# A Lysine on the Helix: A Case Study in Recognition

A lysine stands on one helix of this site, its long, positively charged side chain within reach of a partner's acids. Around it lie a short strand, a mostly nonpolar loop and a few acidic residues. The target is a bacterial protein-glutamate O-methyltransferase, possibly one domain of it. The binder is a 93-residue miniprotein.

Target sequence: MISAVRMFSNNFTSAQNQQRQDMINQRYNEIYSHELAHQRAGGSLAGGIVIERDANGIPVGGHVPIKMPALDKNNPDKTIKDANTVISSAMAPSDPSDQDYKVANQARSIKSQAEAYKNTHPEVGQKLDVRG

Starting binder: EDEDEDEEEEELILEFENEDGKKLKVEIEAKEEKDKDGKKKYKGPLFKIIDEDGQIILMFWPKKQKFTEKSIINRVIEELKSQGLDDFKLINQ

The predicted pose of the binder on its target:
Amino acid sequence: MISAVRMFSNNFTSAQNQQRQDMINQRYNEIYSHELAHQRAGGSLAGGIVIERDANGIPVGGHVPIKMPALDKNNPDKTIKDANTVISSAMAPSDPSDQDYKVANQARSIKSQAEAYKNTHPEVGQKLDVRG
Amino acid sequence: EDEDEDEEEEELILEFENEDGKKLKVEIEAKEEKDKDGKKKYKGPLFKIIDEDGQIILMFWPKKQKFTEKSIINRVIEELKSQGLDDFKLINQ
């Protein structure tokens, strides 16, 4: 018979451990999925997923570090492309946080600088990128 | 003190220097709140790592986590280590 009483007794102790482990796993999966959205949208600009844990080892948060582009006056289209990638990464969750908007806005500022540079330097701002 | 819309936004600034005299600045924007004991907690921090030229080179923003000032500093140190910048040490607090 498979349902030995001894196994069920062990399961009571193991059930408490399993319930705690299930909660930990659920928290981890929720955090990881959220950060994975940022990472996948950030592509090569995104670093690894970082999970923050409390003193008991319980996941309590996470993040993905993002490299920020600088204005490249020799190739402002690359700056614009990279800024768009940061915006997409920051806004990837369906309900972006205030911090997500602030990151996106930082990237929009860089994008606007690159666009303004193109508009005042037509030899660079044309889609041909004819910097000689 | 006029906090109209939400929790008060705070900015923390950390400065790091390596043995070669190169510097990094880390600006942290966060919402300050108090716990039940009156101690400061920071919610939704946004971290900007800034090089000597003032360029933001990296940003990270932990979600759904509250920080103390000490845990903010520790998180910056951990992030610098993961970026290969662990030769930078905090020079003000």

The lysine is the target's Lys102. In the starting design, the binder's Glu9 and Glu29 both formed salt bridges with it. The binder's fifth strand, residues 57 to 61, ran along the target's loop from Pro65 to Met68, and its Arg75 paired with the target's Glu52.

Structures and binding outcomes alike were computed, not measured. Each design altered the baseline, the best design so far. Mutations were carried forward only when predicted affinity rose; otherwise the baseline stood.

## Methionine 59 to isoleucine, phenylalanine 60 to aspartate, tryptophan 61 to leucine, lysine 63 to histidine

For this four-mutation design, predicted affinity showed a large loss. In the baseline, Met59 packed against the target's Met68, Val103 and Gln106, Phe60 against His63 and Pro65, and Trp61 against Ile66, Ala90, Gln99 and Val103. Lys63 paired with Asp100. The modelled pose shifted: Ile59 met His38, Ile66 and Val103, Leu61 met Ile31 and His34, and His63 hydrogen-bonded to Glu52. Asp60 came close to Glu52, and repulsion between these like charges may have contributed. The four effects cannot be separated.

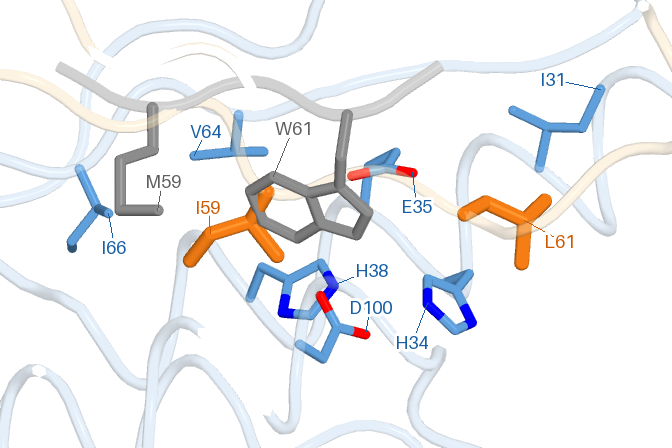
Tryptophan 61 to leucine and methionine 59 to isoleucine, with the old side chains gray, the new ones orange and target residues including Ile31, His34, His38 and Ile66 blue. Each close-up shows one of several predicted models, with close polar atoms joined by dashes; only those that persist from model to model count as bonds in the text.

## Methionine 59 to leucine

Methionine 59 to leucine was flagged for a possible, and large, affinity loss. Met59 sat mid-strand, sharing a backbone-to-backbone hydrogen bond with the target's Ile66 while its side chain packed against Met68, Val103 and Gln106. No reliable placement emerged for the variant. Leucine is also nonpolar and of similar size, so the contacts alone do not explain the result.

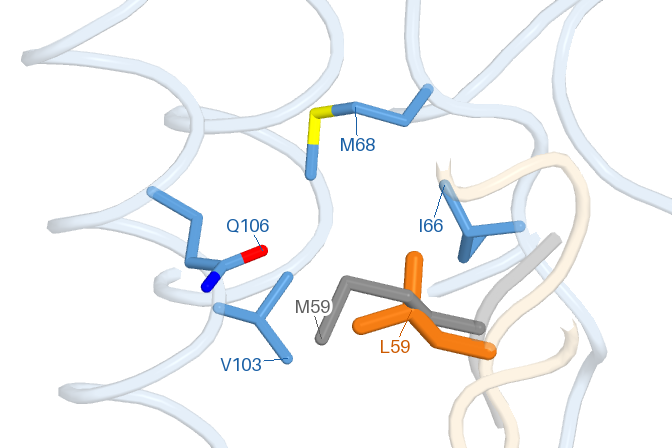
Methionine 59 to leucine, shown with the target's Ile66, Met68, Val103 and Gln106.

## Isoleucine 56 to leucine, leucine 58 to phenylalanine, phenylalanine 60 to alanine, proline 62 to threonine

Predicted binding strength for this combination seemed far lower than for the baseline. Ile56 had packed against the target's Met68 and Gln106, Leu58 against Pro65, Ile66 and Lys67, Phe60 against His63 and Pro65, and Pro62 against Glu52 and His63. The new contacts could not be read with confidence. Alanine 60 offers much less surface than phenylalanine, a possible factor, but no single mutation can be blamed.

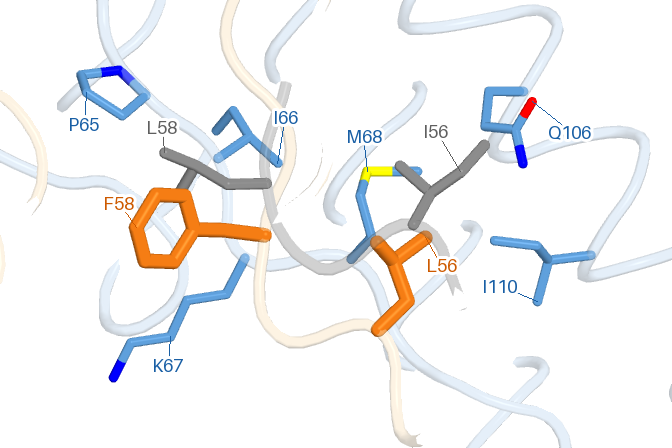
Leucine 58 to phenylalanine and isoleucine 56 to leucine, beside the target's Pro65, Ile66, Lys67, Met68 and Gln106.

## Leucine 46 to isoleucine, leucine 58 to arginine, methionine 59 to arginine, lysine 63 to glycine

This design was predicted to bind the target far less avidly than the baseline. Leu46 had packed against the target's Lys102 and Val103, while Leu58 and Met59 covered the loop around Ile66. Lys63 had formed a salt bridge with Asp100 and a hydrogen bond to Ser97. The model gave no dependable pose. Two arginines would place positive charge where nonpolar side chains had been, a plausible cost, though the mutations came together.

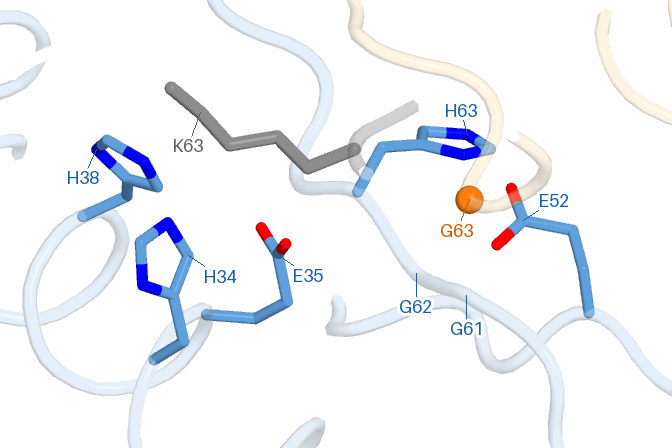
Lysine 63 to glycine, set among the target's His34, Glu52, Gly61, Gly62 and His63.

## Lysine 31 to tyrosine

For lysine 31 to tyrosine, predicted affinity showed a large loss. Lys31, on the binder's second strand, had formed a salt bridge with the target's Asp98. The variant's position was too uncertain to show what replaced it. Tyrosine is neutral and cannot restore that charge pairing, which may account for the loss.

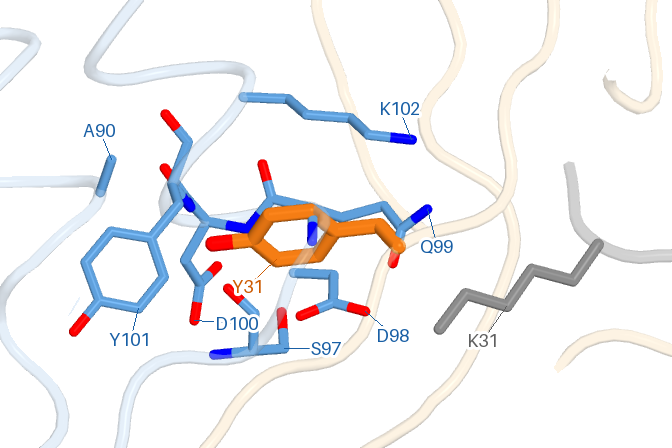
Lysine 31 to tyrosine, near the target's Asp98, Asp100 and Lys102.

## Phenylalanine 60 to tryptophan

Phenylalanine 60 to tryptophan was flagged for a possible affinity gain, plain in size. Position 60 lay on the fifth strand, and both side chains packed against the target's His63 and Pro65. The contact partners were unchanged, but tryptophan's larger aromatic surface may have covered them better. Trp60 joined the baseline.

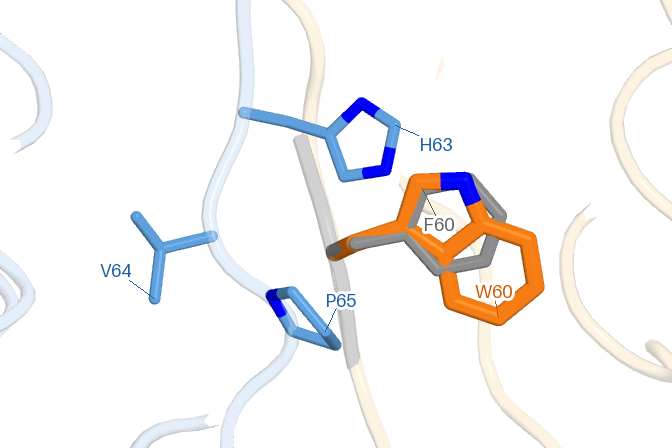
Phenylalanine 60 to tryptophan, against the target's His63, Val64 and Pro65.

## Glutamate 79 to leucine

Predicted binding strength for the glutamate 79 to leucine variant seemed far lower than for the baseline. Glu79, on the binder's helix, had hydrogen-bonded to the target's His63 and rested against Pro65. With leucine, the interface was not confidently resolved. Leucine's side chain cannot hydrogen-bond to His63, which may have mattered.

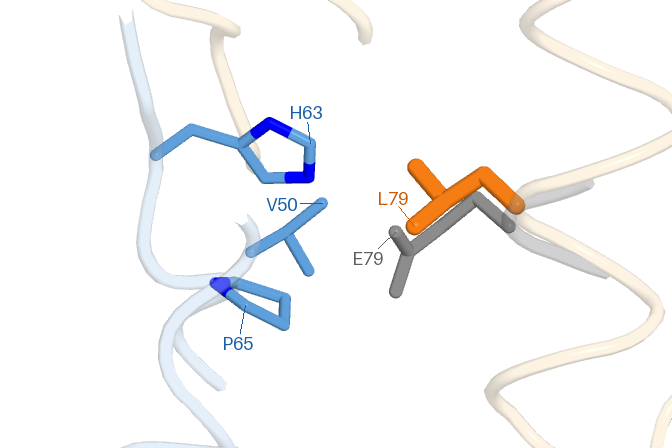
Glutamate 79 to leucine, with the target's Val50, His63 and Pro65.

## Leucine 58 to lysine

The leucine 58 to lysine variant was predicted to bind the target far less avidly than the baseline. Leu58 had packed against the target's Pro65, Ile66 and Lys67. No trustworthy contacts could be assigned to the new side chain. Lysine would bring positive charge to a partly nonpolar surface that already includes Lys67, a likely mismatch.

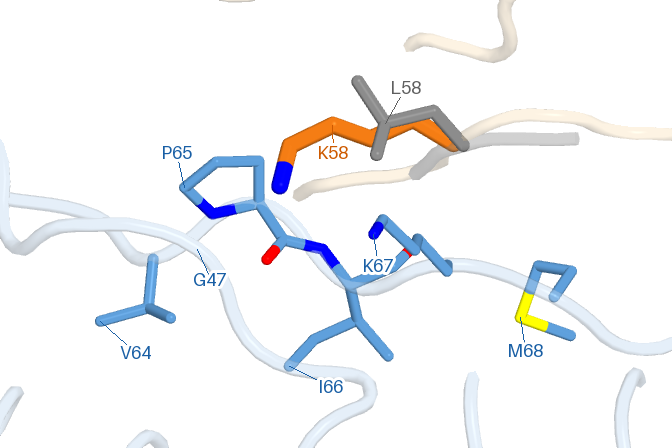
Leucine 58 to lysine, facing the target's Pro65, Ile66, Lys67 and Met68.

## Glutamate 9 to alanine

For glutamate 9 to alanine, predicted affinity was at parity. Glu9, on the first strand, had formed a salt bridge with the target's Lys102; Ala9 made no steady contact. The binder's Glu29 also paired with Lys102, which may explain why losing one acid cost so little. The baseline kept Glu9.

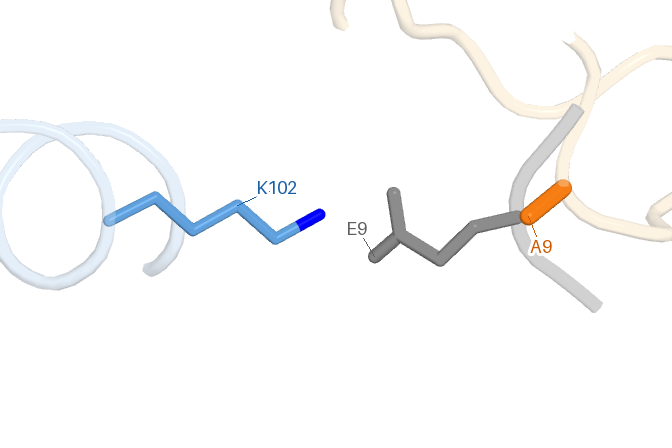
Glutamate 9 to alanine, beside the target's Lys102.

## Glutamate 29 to alanine, lysine 48 to serine, methionine 59 to isoleucine, tryptophan 61 to lysine

This combination was flagged for a possible, and large, affinity loss. Glu29 had paired with the target's Lys102, while Lys48 made only marginal contact with Gln106. Met59 had packed against Met68, Val103 and Gln106, and Trp61 against Ile66, Ala90, Gln99 and Val103, with a hydrogen bond to Asp100. No firm pose was found. Lysine 61 would lack tryptophan's broad aromatic surface, one possible reason among several.

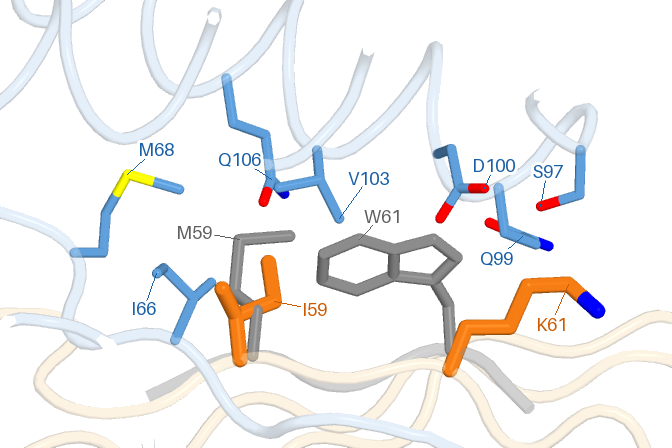
Methionine 59 to isoleucine and tryptophan 61 to lysine, near the target's Ile66, Met68, Gln99, Asp100 and Val103.

## Tryptophan 60 to glutamate

Predicted binding strength for the tryptophan 60 to glutamate variant seemed far lower than for the baseline. Trp60 had covered the target's His63 and Pro65. The prediction offered no secure replacement contacts. Glutamate gives up the aromatic surface and adds a negative charge, a poor exchange beside proline.

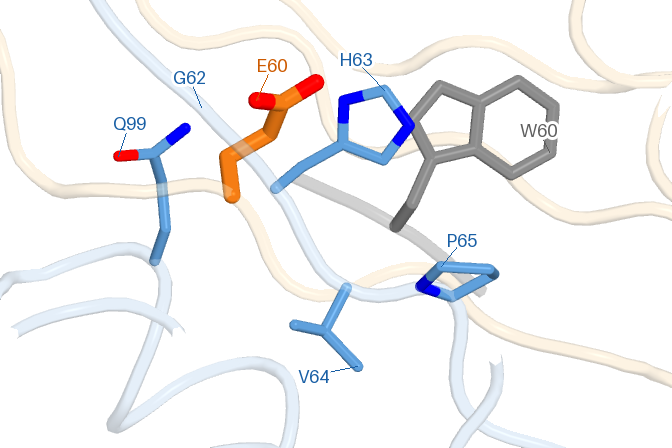
Tryptophan 60 to glutamate, with the target's Gly62, His63, Val64 and Pro65.

## Tryptophan 61 to leucine

The tryptophan 61 to leucine variant was predicted to bind the target far less avidly than the baseline. Trp61 had packed against the target's Ile66, Ala90, Gln99 and Val103 and hydrogen-bonded to Asp100. The variant's interface stayed unresolved. Leucine is nonpolar but smaller, and its side chain cannot form that hydrogen bond, which may explain the loss.

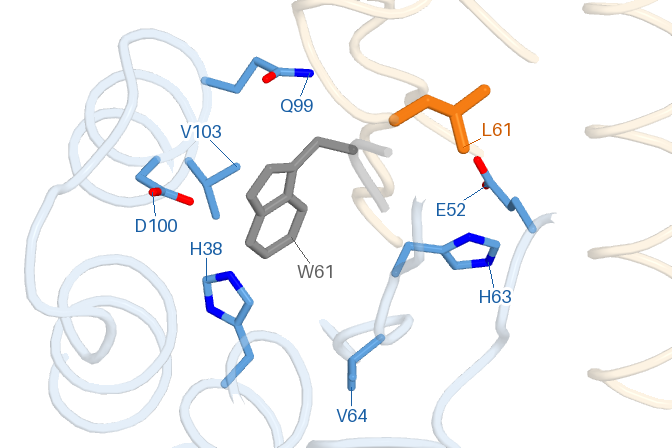
Tryptophan 61 to leucine, among the target's His38, Gln99, Asp100 and Val103.

## Proline 62 to isoleucine

For proline 62 to isoleucine, predicted affinity showed a plain gain. Residue 62 followed the fifth strand, and its backbone hydrogen bond to the target's Gln99 persisted. Ile62 also packed against Glu52 and His63, contacts absent from the current baseline, and the binder's Lys63 gained contact with Ser97. The added packing may account for the improvement. Ile62 was carried forward.

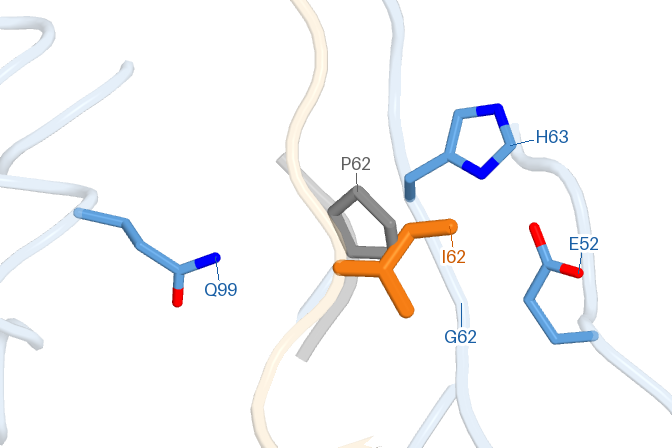
Proline 62 to isoleucine, by the target's Glu52, Gly62, His63 and Gln99.

## Isoleucine 56 to tyrosine, leucine 58 to lysine, methionine 59 to leucine, arginine 75 to lysine

This design was flagged for a possible, and large, affinity loss. Ile56 had packed against the target's Met68 and Gln106, and Arg75 had formed a salt bridge with Glu52. The altered interface could not be placed confidently. Lysine 58 and leucine 59 had each brought a large predicted loss alone, so either could suffice; the effects of tyrosine 56 and lysine 75 remain unknown.

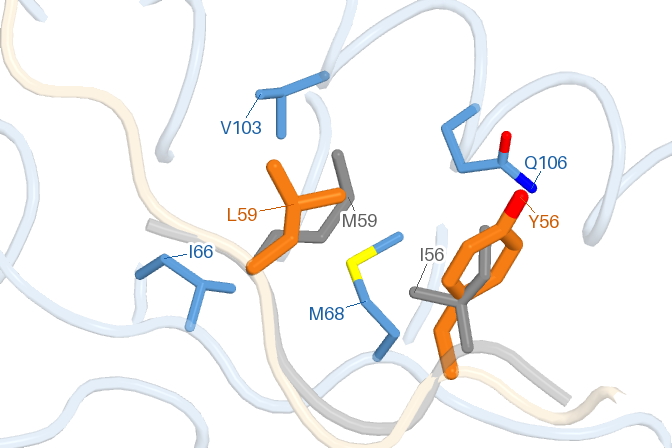
Methionine 59 to leucine and isoleucine 56 to tyrosine, near the target's Ile66, Met68, Val103 and Gln106.

## Asparagine 18 to serine, lysine 41 to valine, glutamine 65 to alanine, glutamate 79 to glutamine

Predicted binding strength for this combination seemed plainly higher than for the baseline. Positions 18 and 41 made no steady target contact before or after. Position 65 still packed against the target's Val60, and position 79 against Pro65. With the contacts unchanged, the gain has no clear explanation and cannot be assigned to one mutation. All four entered the baseline.

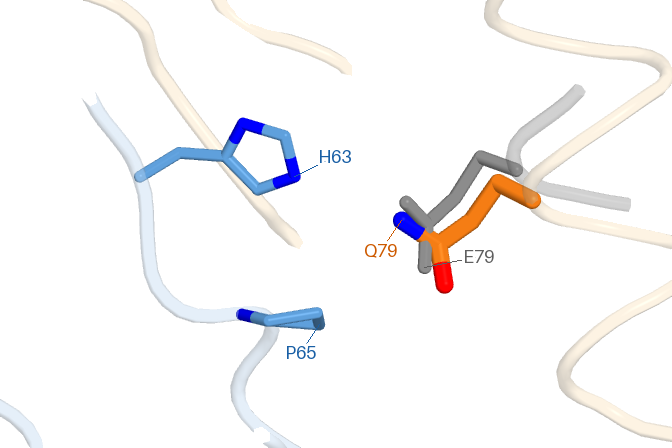
Glutamate 79 to glutamine, beside the target's His63 and Pro65.

## Alanine 65 to valine

The alanine 65 to valine variant was predicted to bind the target about as well as the baseline. Both side chains packed against the target's Val60. Valine is slightly larger but equally nonpolar, consistent with little change. The baseline kept Ala65.

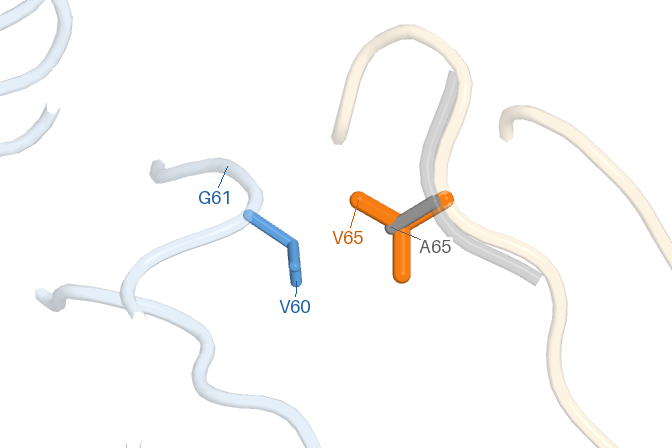
Alanine 65 to valine, against the target's Val60 and Gly61.

## The final design

The overall best was the design carrying serine 18, valine 41, tryptophan 60, isoleucine 62, alanine 65 and glutamine 79. Its predicted affinity was far higher than the starting design's, and its modelled interface was confident.

Final binder: EDEDEDEEEEELILEFESEDGKKLKVEIEAKEEKDKDGKKVYKGPLFKIIDEDGQIILMWWIKKAKFTEKSIINRVIEQLKSQGLDDFKLINQ

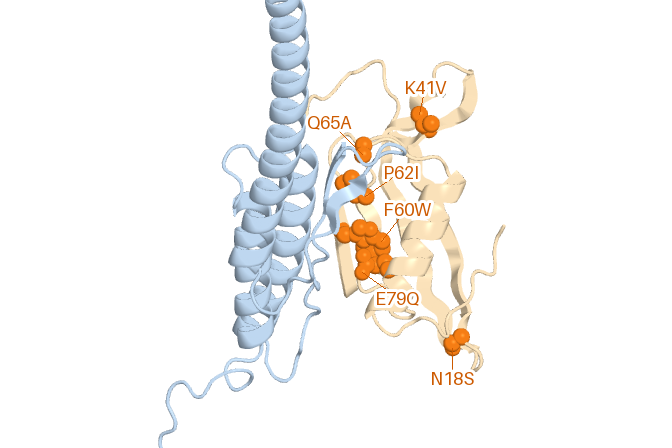
The whole final complex, with the target pale blue, the binder pale orange and the side chains that differ from the start shown as orange spheres.

## What this target wants from a binder

The predictions favor a fifth strand that keeps a nonpolar face on the target's loop from Pro65 to Met68. Leu58 and Met59 should stay: lysine at 58 and leucine at 59 each brought a large predicted loss alone. Position 60 needs a broad aromatic, with tryptophan preferred to phenylalanine and glutamate avoided. Trp61 should also remain, since even leucine fared far worse.

Isoleucine suits position 62, beside Glu52 and His63. Small nonpolar residues suit position 65, where alanine and valine were predicted to be equivalent. At 79, leucine is best avoided; glutamine was accepted within a favorable combination, though its own effect is unproven.

Charge needs more care. Lys31 looks worth keeping, although its pairing with Asp98 was not among the final contacts. Glu9 appears dispensable while Glu29 remains to meet Lys102, but Glu29 was never tested alone. Keeping Arg75 opposite Glu52 is prudent rather than proven, and the same holds for Ile56, Leu46 and Lys63, which were altered only in combinations.